Q: The target is DNA-directed RNA polymerase subunit omega from unclassified Candidatus Omnitrophota, and the binder is an 88-residue minibinder.

Target sequence: MREIFREELLNKTDFSIYKLVILATKRALEIAEGAPKLIAAPLDAKPISIAMNEIAEGRVKYKKAKEK

Starting design: SLENALSDIEDFYKNRDELVPLFRAALAIAEVPDDLDFLEMFLDAMIAMASELRKSPFSSSKIDSAYNLLKKLRKEFDEVRRRKLAAQ

In silico complex, binder last:
Amino acid sequence: MREIFREELLNKTDFSIYKLVILATKRALEIAEGAPKLIAAPLDAKPISIAMNEIAEGRVKYKKAKEK
Amino acid sequence: SLENALSDIEDFYKNRDELVPLFRAALAIAEVPDDLDFLEMFLDAMIAMASELRKSPFSSSKIDSAYNLLKKLRKEFDEVRRRKLAAQ
Repeated sequence: MREIFREELLNKTDFSIYKLVILATKRALEIAEGAPKLIAAPLDAKPISIAMNEIAEGRVKYKKAKEK
Repeated sequence: SLENALSDIEDFYKNRDELVPLFRAALAIAEVPDDLDFLEMFLDAMIAMASELRKSPFSSSKIDSAYNLLKKLRKEFDEVRRRKLAAQ
């Protein structure tokens, strides 16, 4: 896992901190519940950090389709 | 832009029954300073956006309610952060 800058993360979510945090927290909780990681991560990596790295690598995108 | 801030704040408040527990769960699993800083960034940005909307023509009782909810979450964040730092 690598260091990630805020600007890099914001770029992936239309420069919306709201969308970024919603995406990262939803993904982090999936990981905490045992979902497969989409990046290579150390065993001691924390779910929020893993989620941020997945977003930075473009592996997870903000889902706006809440409706049917 | 102010329209984007309005959209985000209204979406947060509309979905608060899902998003408030989501934030609290993320706060519970945050163990390292960087994770806490990330959650703090969310609160500070949302509170700043709501504050600006309250000063704008978009002001409404819904925006006030969203602001108050965010301030409540900020207080909870500060208490949890204090406890986590004290445990080190």

How does this design sit on the target?

A: Mainly through its first two helices. On helix 1, D8, D11, F12 and L19 gather around target Y18, while L22, A25, A26 and I29 follow the target helix from I22 to L29. On helix 2, F38 rests among target L20, V21, A24 and M52, and D35 hydrogen-bonds to target S49. These structures, and every effect on binding, are computed rather than measured.

Q: In the computational model, does D8W/F12M tighten or loosen the complex?

A: It loosens the modelled complex greatly, so the starting design remains the template. Binder D8 hydrogen-bonds to target S16, and both original residues touch target Y18. The variant has no reliable placement, and the effects of its two edits can't be separated here.

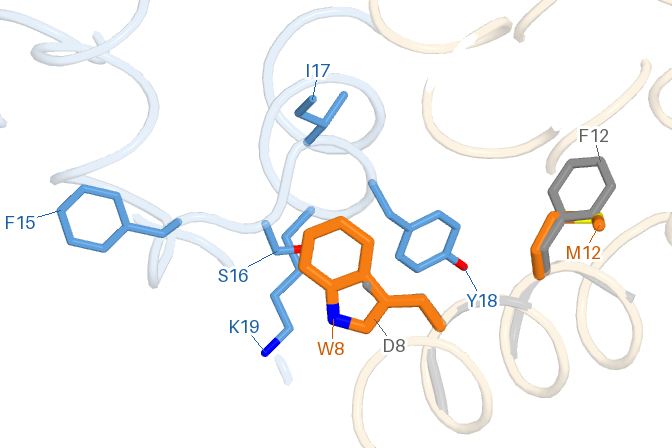
D8W/F12M laid onto the earlier pose near target S16 and Y18, with old side chains gray, new ones orange and target residues blue. These views use one predicted model apiece and draw its polar contacts as dashes; only those that persist from model to model count as bonds in the text.

Q: Will the target be bound less tightly after D35E/E52R?

A: No, more tightly, by prediction, and this becomes the template. Binder E35 keeps the aspartate's contacts with target I48 and S49, adds hydrogen bonds to their backbone and touches target K46. The extra methylene probably lets the carboxylate reach free amides at the start of that target helix. Binder position 52, farther along helix 2, has no lasting contact either way.

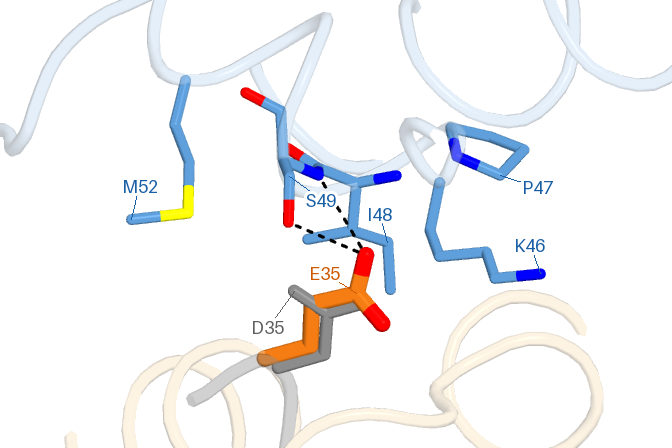
D35E beside target K46, I48 and S49.

Q: Does the E35D variant lose affinity for the target?

A: Yes, predicted affinity is lost, and the template keeps E35. The shorter side chain gives up the backbone hydrogen bonds to target I48 and S49. Because binder R52 stays in place, this isolates the value of the glutamate.

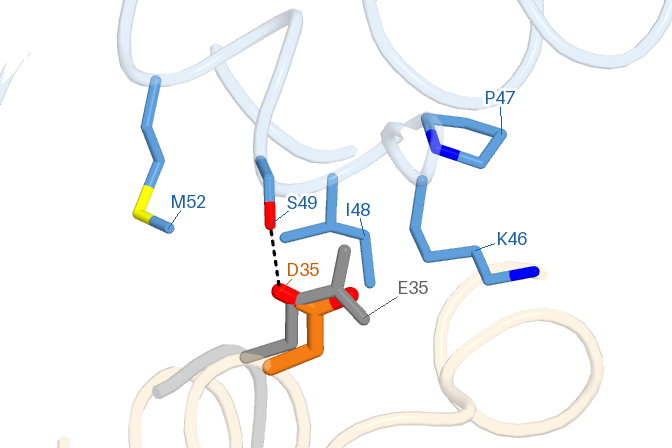
E35D beside target K46, I48 and S49.

Q: Does K14R/R16K/A45W improve binding, or is it a liability?

A: Neither; it's predicted to be about neutral and isn't carried forward. The helix 1 swaps preserve charge at positions with little or no target contact. On helix 2, W45 touches target I17 just as alanine does, so the large ring finds no new partner.

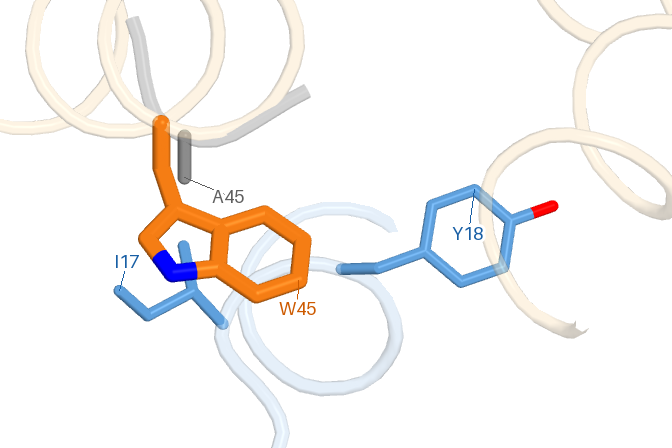
A45W near target I17 and Y18.

Q: Does D11E/L19I/F38E reduce the binder's affinity?

A: Yes, computed affinity falls sharply, and the template stands. Binder D11 and L19 normally flank target Y18, and F38 occupies the hydrophobic patch around target V21. Burying a carboxylate there is a plausible cause, but with three edits and no dependable bound structure, that remains an inference.

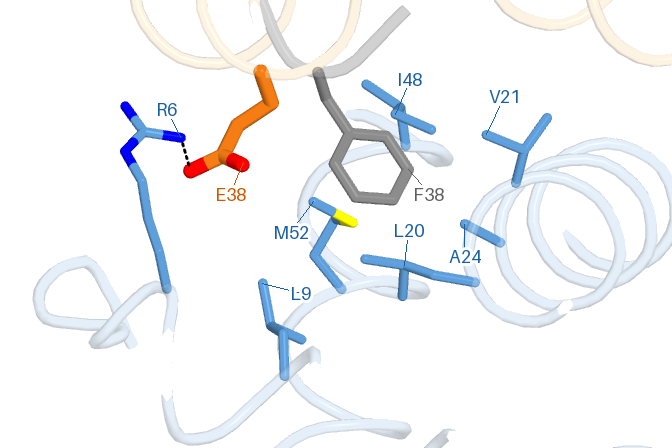
F38E among target L20, V21, A24 and M52.

Q: Does P33Y weaken or strengthen the association?

A: It weakens it in the model, so proline stays. Binder P33, at the start of helix 2, makes no sustained contact, whereas tyrosine touches target K46 and P47. Other contacts shift, with binder E31 leaving target K46 and binder F38 leaving target L20. Proline's rigidity may position this turn in a way that outweighs the added contacts.

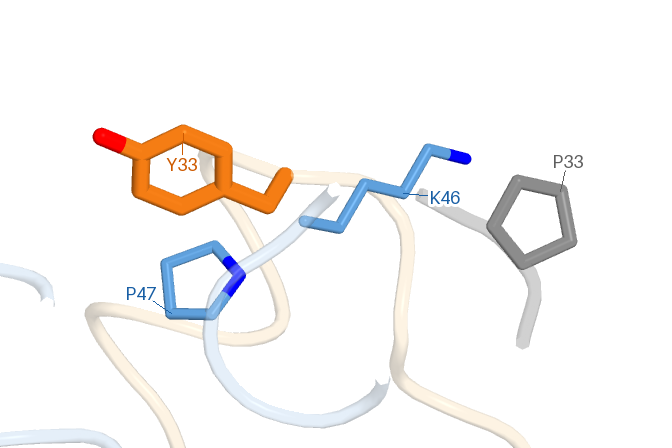
P33Y near target K46 and P47, with the old binder laid onto the new pose.

Q: Does D8W alone tighten or loosen the modelled complex?

A: It loosens the modelled complex greatly and is dropped. No trustworthy pose remains, even with binder F12 intact. A bulky indole probably cannot substitute for the small carboxylate that hydrogen-bonds to target S16.

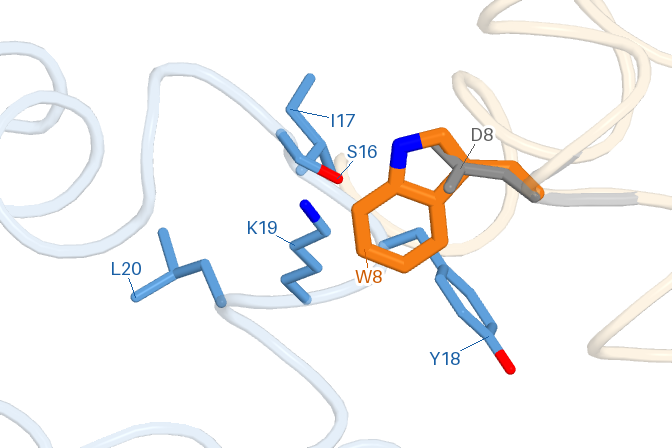
D8W laid onto the earlier pose near target S16, I17 and Y18.

Q: Will the target be bound less tightly after D8E/P33Y?

A: Yes, far less tightly, by prediction, and neither edit is kept. They alter opposite ends of the interface, near target S16 and K46, and the binder can no longer be placed with confidence. P33Y is unfavorable alone, so this says little about glutamate at binder position 8.

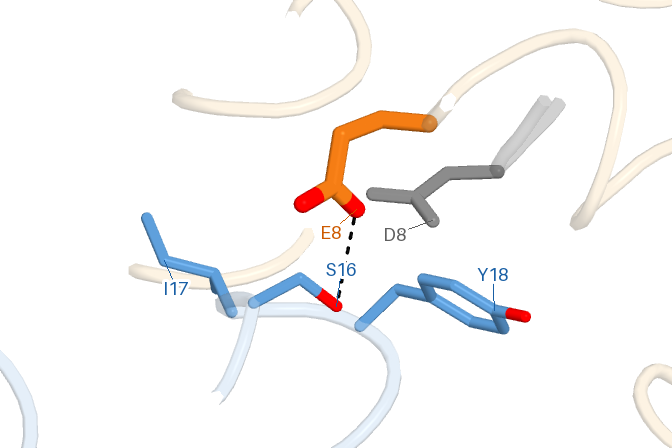
D8E beside target S16, I17 and Y18.

Q: Does the A45M variant lose affinity?

A: No, it gains predicted affinity and becomes the template. Like alanine, M45 touches target I17, but its flexible, unbranched chain may fit that surface better than a methyl group or a rigid ring. Nearby, binder D8 gains a hydrogen bond to the backbone of target I17, and binder N15 replaces D11 in hydrogen-bonding to target Y18.

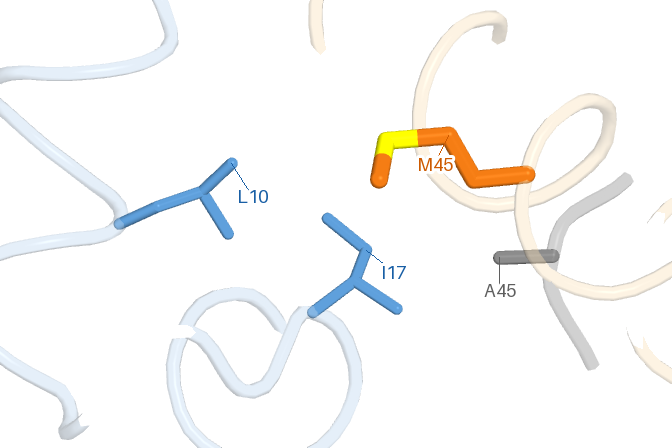
A45M near target L10 and I17.

Q: On this template, does P33Y improve binding, or is it a liability?

A: It's a large predicted liability, so P33 stays. Tyrosine again meets target K46 and P47, but distant binder D8 loses its bond to the backbone of target I17. That suggests a change at this turn can shift how the whole binder sits.

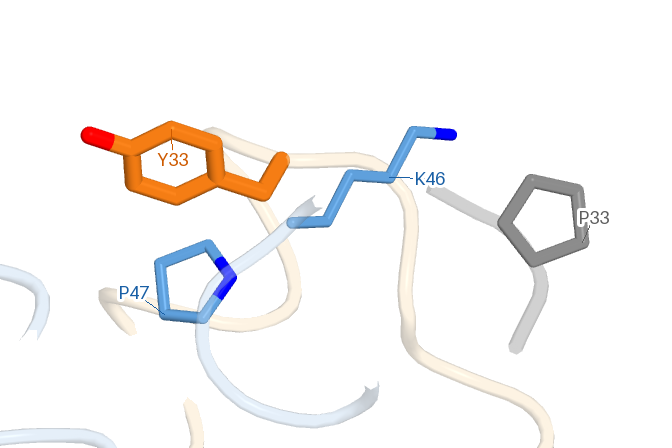
P33Y beside target K46 and P47, with the old binder laid onto the new pose.

Q: Does M45A/S65E reduce the binder's affinity?

A: Yes, affinity seems to decrease in the model, and the template is unchanged. Alanine still touches target I17, but the hydrogen bonds that binder D8 and N15 gain with methionine disappear. Position 65, on binder helix 3, has no persistent contact, making the loss of M45 the likelier cause.

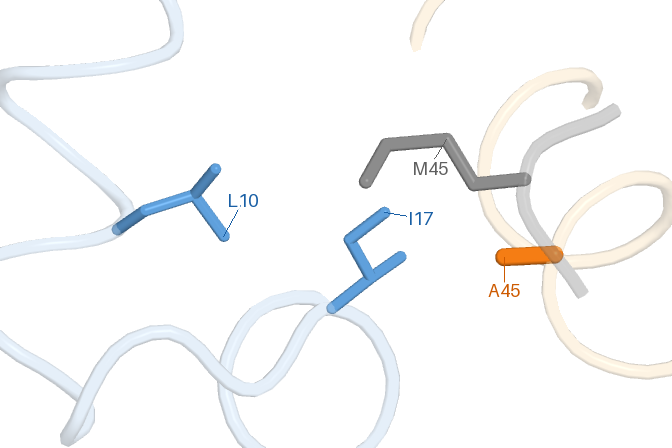
M45A near target L10 and I17.

Q: Does F12M/M45Y weaken or strengthen the association?

A: It's expected to weaken it, and is set aside. Binder M12 still touches target Y18 and adds a backbone hydrogen bond to it, while binder Y45 reaches both target I17 and Y18. However, binder D8 loses its bond to the target backbone. Disturbing that arrangement may be the cost, though neither edit is isolated.

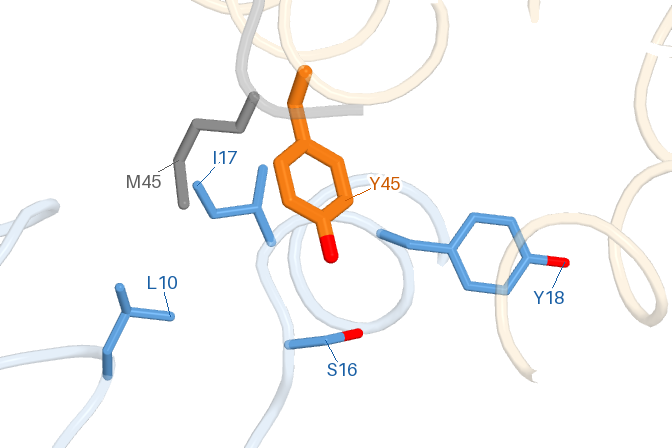
M45Y beside target I17 and Y18.

Q: In the model, does E18G/F38E tighten or loosen the complex?

A: It loosens the predicted complex severely, so the template stands. The edits remove binder E18's salt bridge to target K26 and the ring that fills the hydrophobic patch, leaving no credible pose. Glycine may also destabilize helix 1. Both variants containing F38E fare badly, but neither tests it alone.

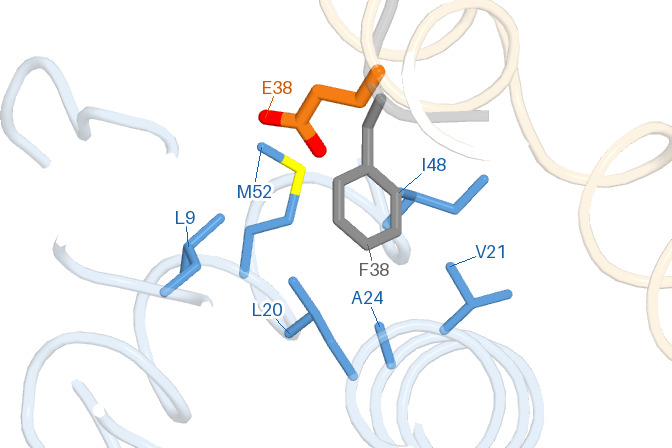
F38E laid onto the earlier pose among target L9, L20, V21, A24 and M52.

Q: Will the target be bound less tightly after A26G?

A: Yes, much less tightly in the prediction, and alanine stays. Its methyl group on helix 1 rests against target T25, whereas glycine only grazes target T25 and I48. Binder D8 and N15 also lose hydrogen bonds. Alanine probably supplies both a close fit and helix stability.

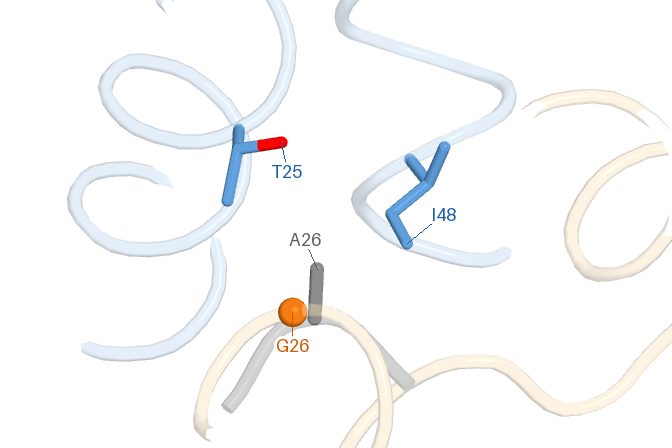
A26G near target T25 and I48.

Q: Does the L22F/E31Y/E35Q variant lose affinity?

A: Yes, a great deal of computed affinity is lost, and nothing is carried forward. In the template, binder L22 touches target K26, E31 in the binder's loop forms a salt bridge with target K46, and binder E35 bonds to the target backbone. The variant's placement is uncertain. Removing two negative charges could be responsible, as could crowding by phenylalanine.

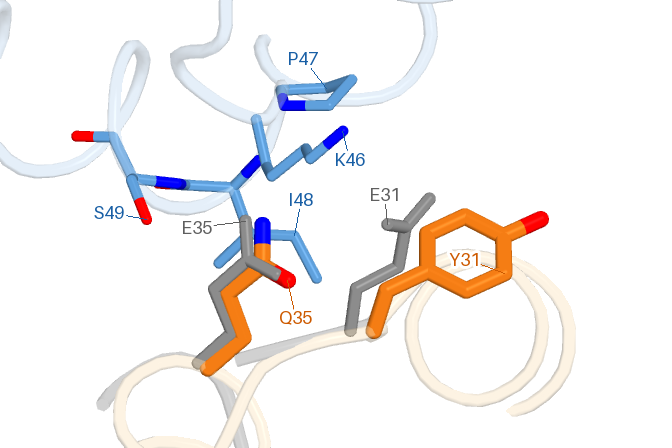
E35Q and E31Y laid onto the earlier pose near target K46, I48 and S49.

Q: Does D8E/D11L/K55G improve binding, or is it a liability?

A: It improves predicted binding and becomes the template. Binder E8 keeps the hydrogen bonds to target S16 and the I17 backbone, and also reaches the backbone of target Y18. Binder L11 offers that tyrosine a nonpolar neighbor in place of a charge, while position 55 on helix 2 has no regular contact before or after. Longer reach and better packing may both help, but the credit can't be divided.

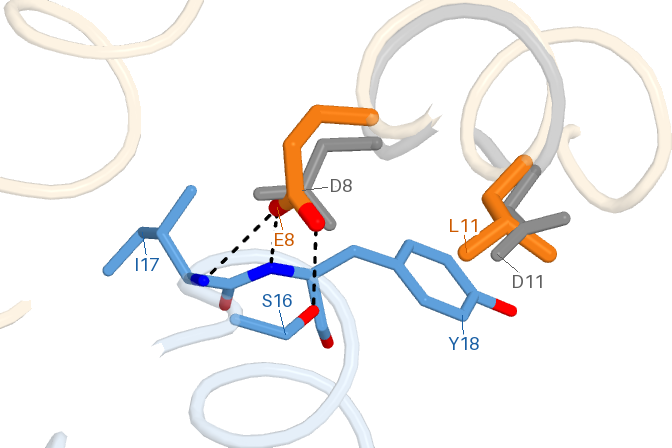
D8E and D11L beside target S16, I17 and Y18.

Q: Does L11D/I29M/F42W reduce the binder's affinity?

A: Yes, modelled affinity drops steeply, and the template holds. All three edits alter nonpolar contacts: binder L11 with target Y18, binder I29 with target P47 and I48, and binder F42 with target I17 and V21. Without a reliable pose, the contacts can't show whether charge, shape or bulk matters most.

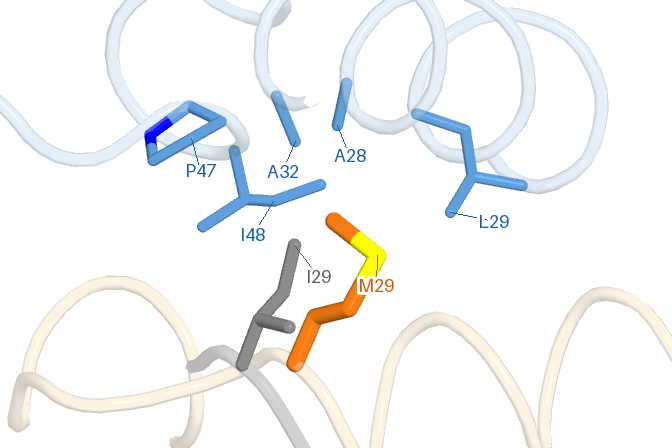
I29M near target A28, L29, P47 and I48.

Q: Does N15F weaken or strengthen the association?

A: It weakens it greatly in the prediction, so asparagine stays. N15, on binder helix 1, lies against target Y18, and with phenylalanine no convincing complex emerges. Aromatic rings often pair well, but there may be too little room for another one here.

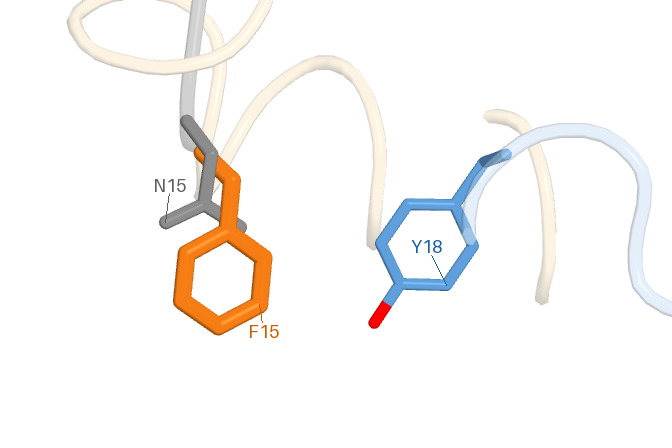
N15F beside target Y18.

Q: Which design comes out best overall?

A: The one carrying D8E/D11L/D35E/A45M/E52R/K55G, which is predicted to bind far better than the start and has a confidently modelled interface.

Final design: SLENALSEIELFYKNRDELVPLFRAALAIAEVPDELDFLEMFLDMMIAMASRLRGSPFSSSKIDSAYNLLKKLRKEFDEVRRRKLAAQ

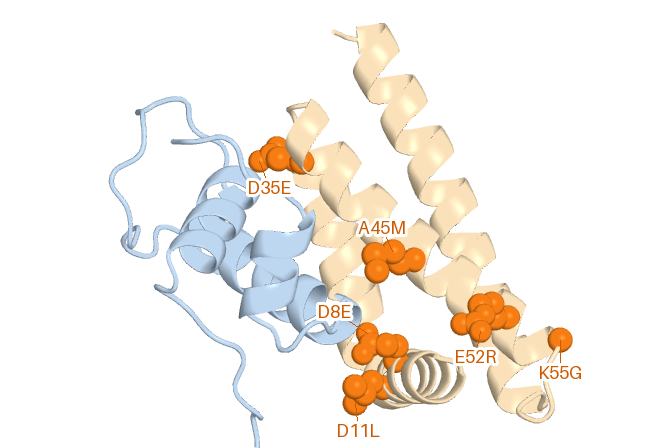
The whole final complex, with the target pale blue, the binder pale orange and side chains that differ from the start as orange spheres.

Q: What does this target want from a binder?

A: The predictions favor a hydrophobic center with a glutamate at each end. Binder E35 reaches the backbone of target I48 and S49, where aspartate falls short. Binder E8 does likewise at target I17 and Y18, although its benefit appears only alongside other edits.

Between them, the favored binder has F38 in the patch around target V21, F42 and a flexible M45 against target I17, and a small A26 against target T25. Binder L11, N15 and L19 surround target Y18, while acidic E18 and E31 pair with target K26 and K46.

The predictions disfavor tryptophan at binder position 8, phenylalanine at 15, glycine at 26, tyrosine in place of P33 and, less certainly, a charge at 38. No variant that adds an aromatic ring improves predicted binding, even when the ring makes new contacts.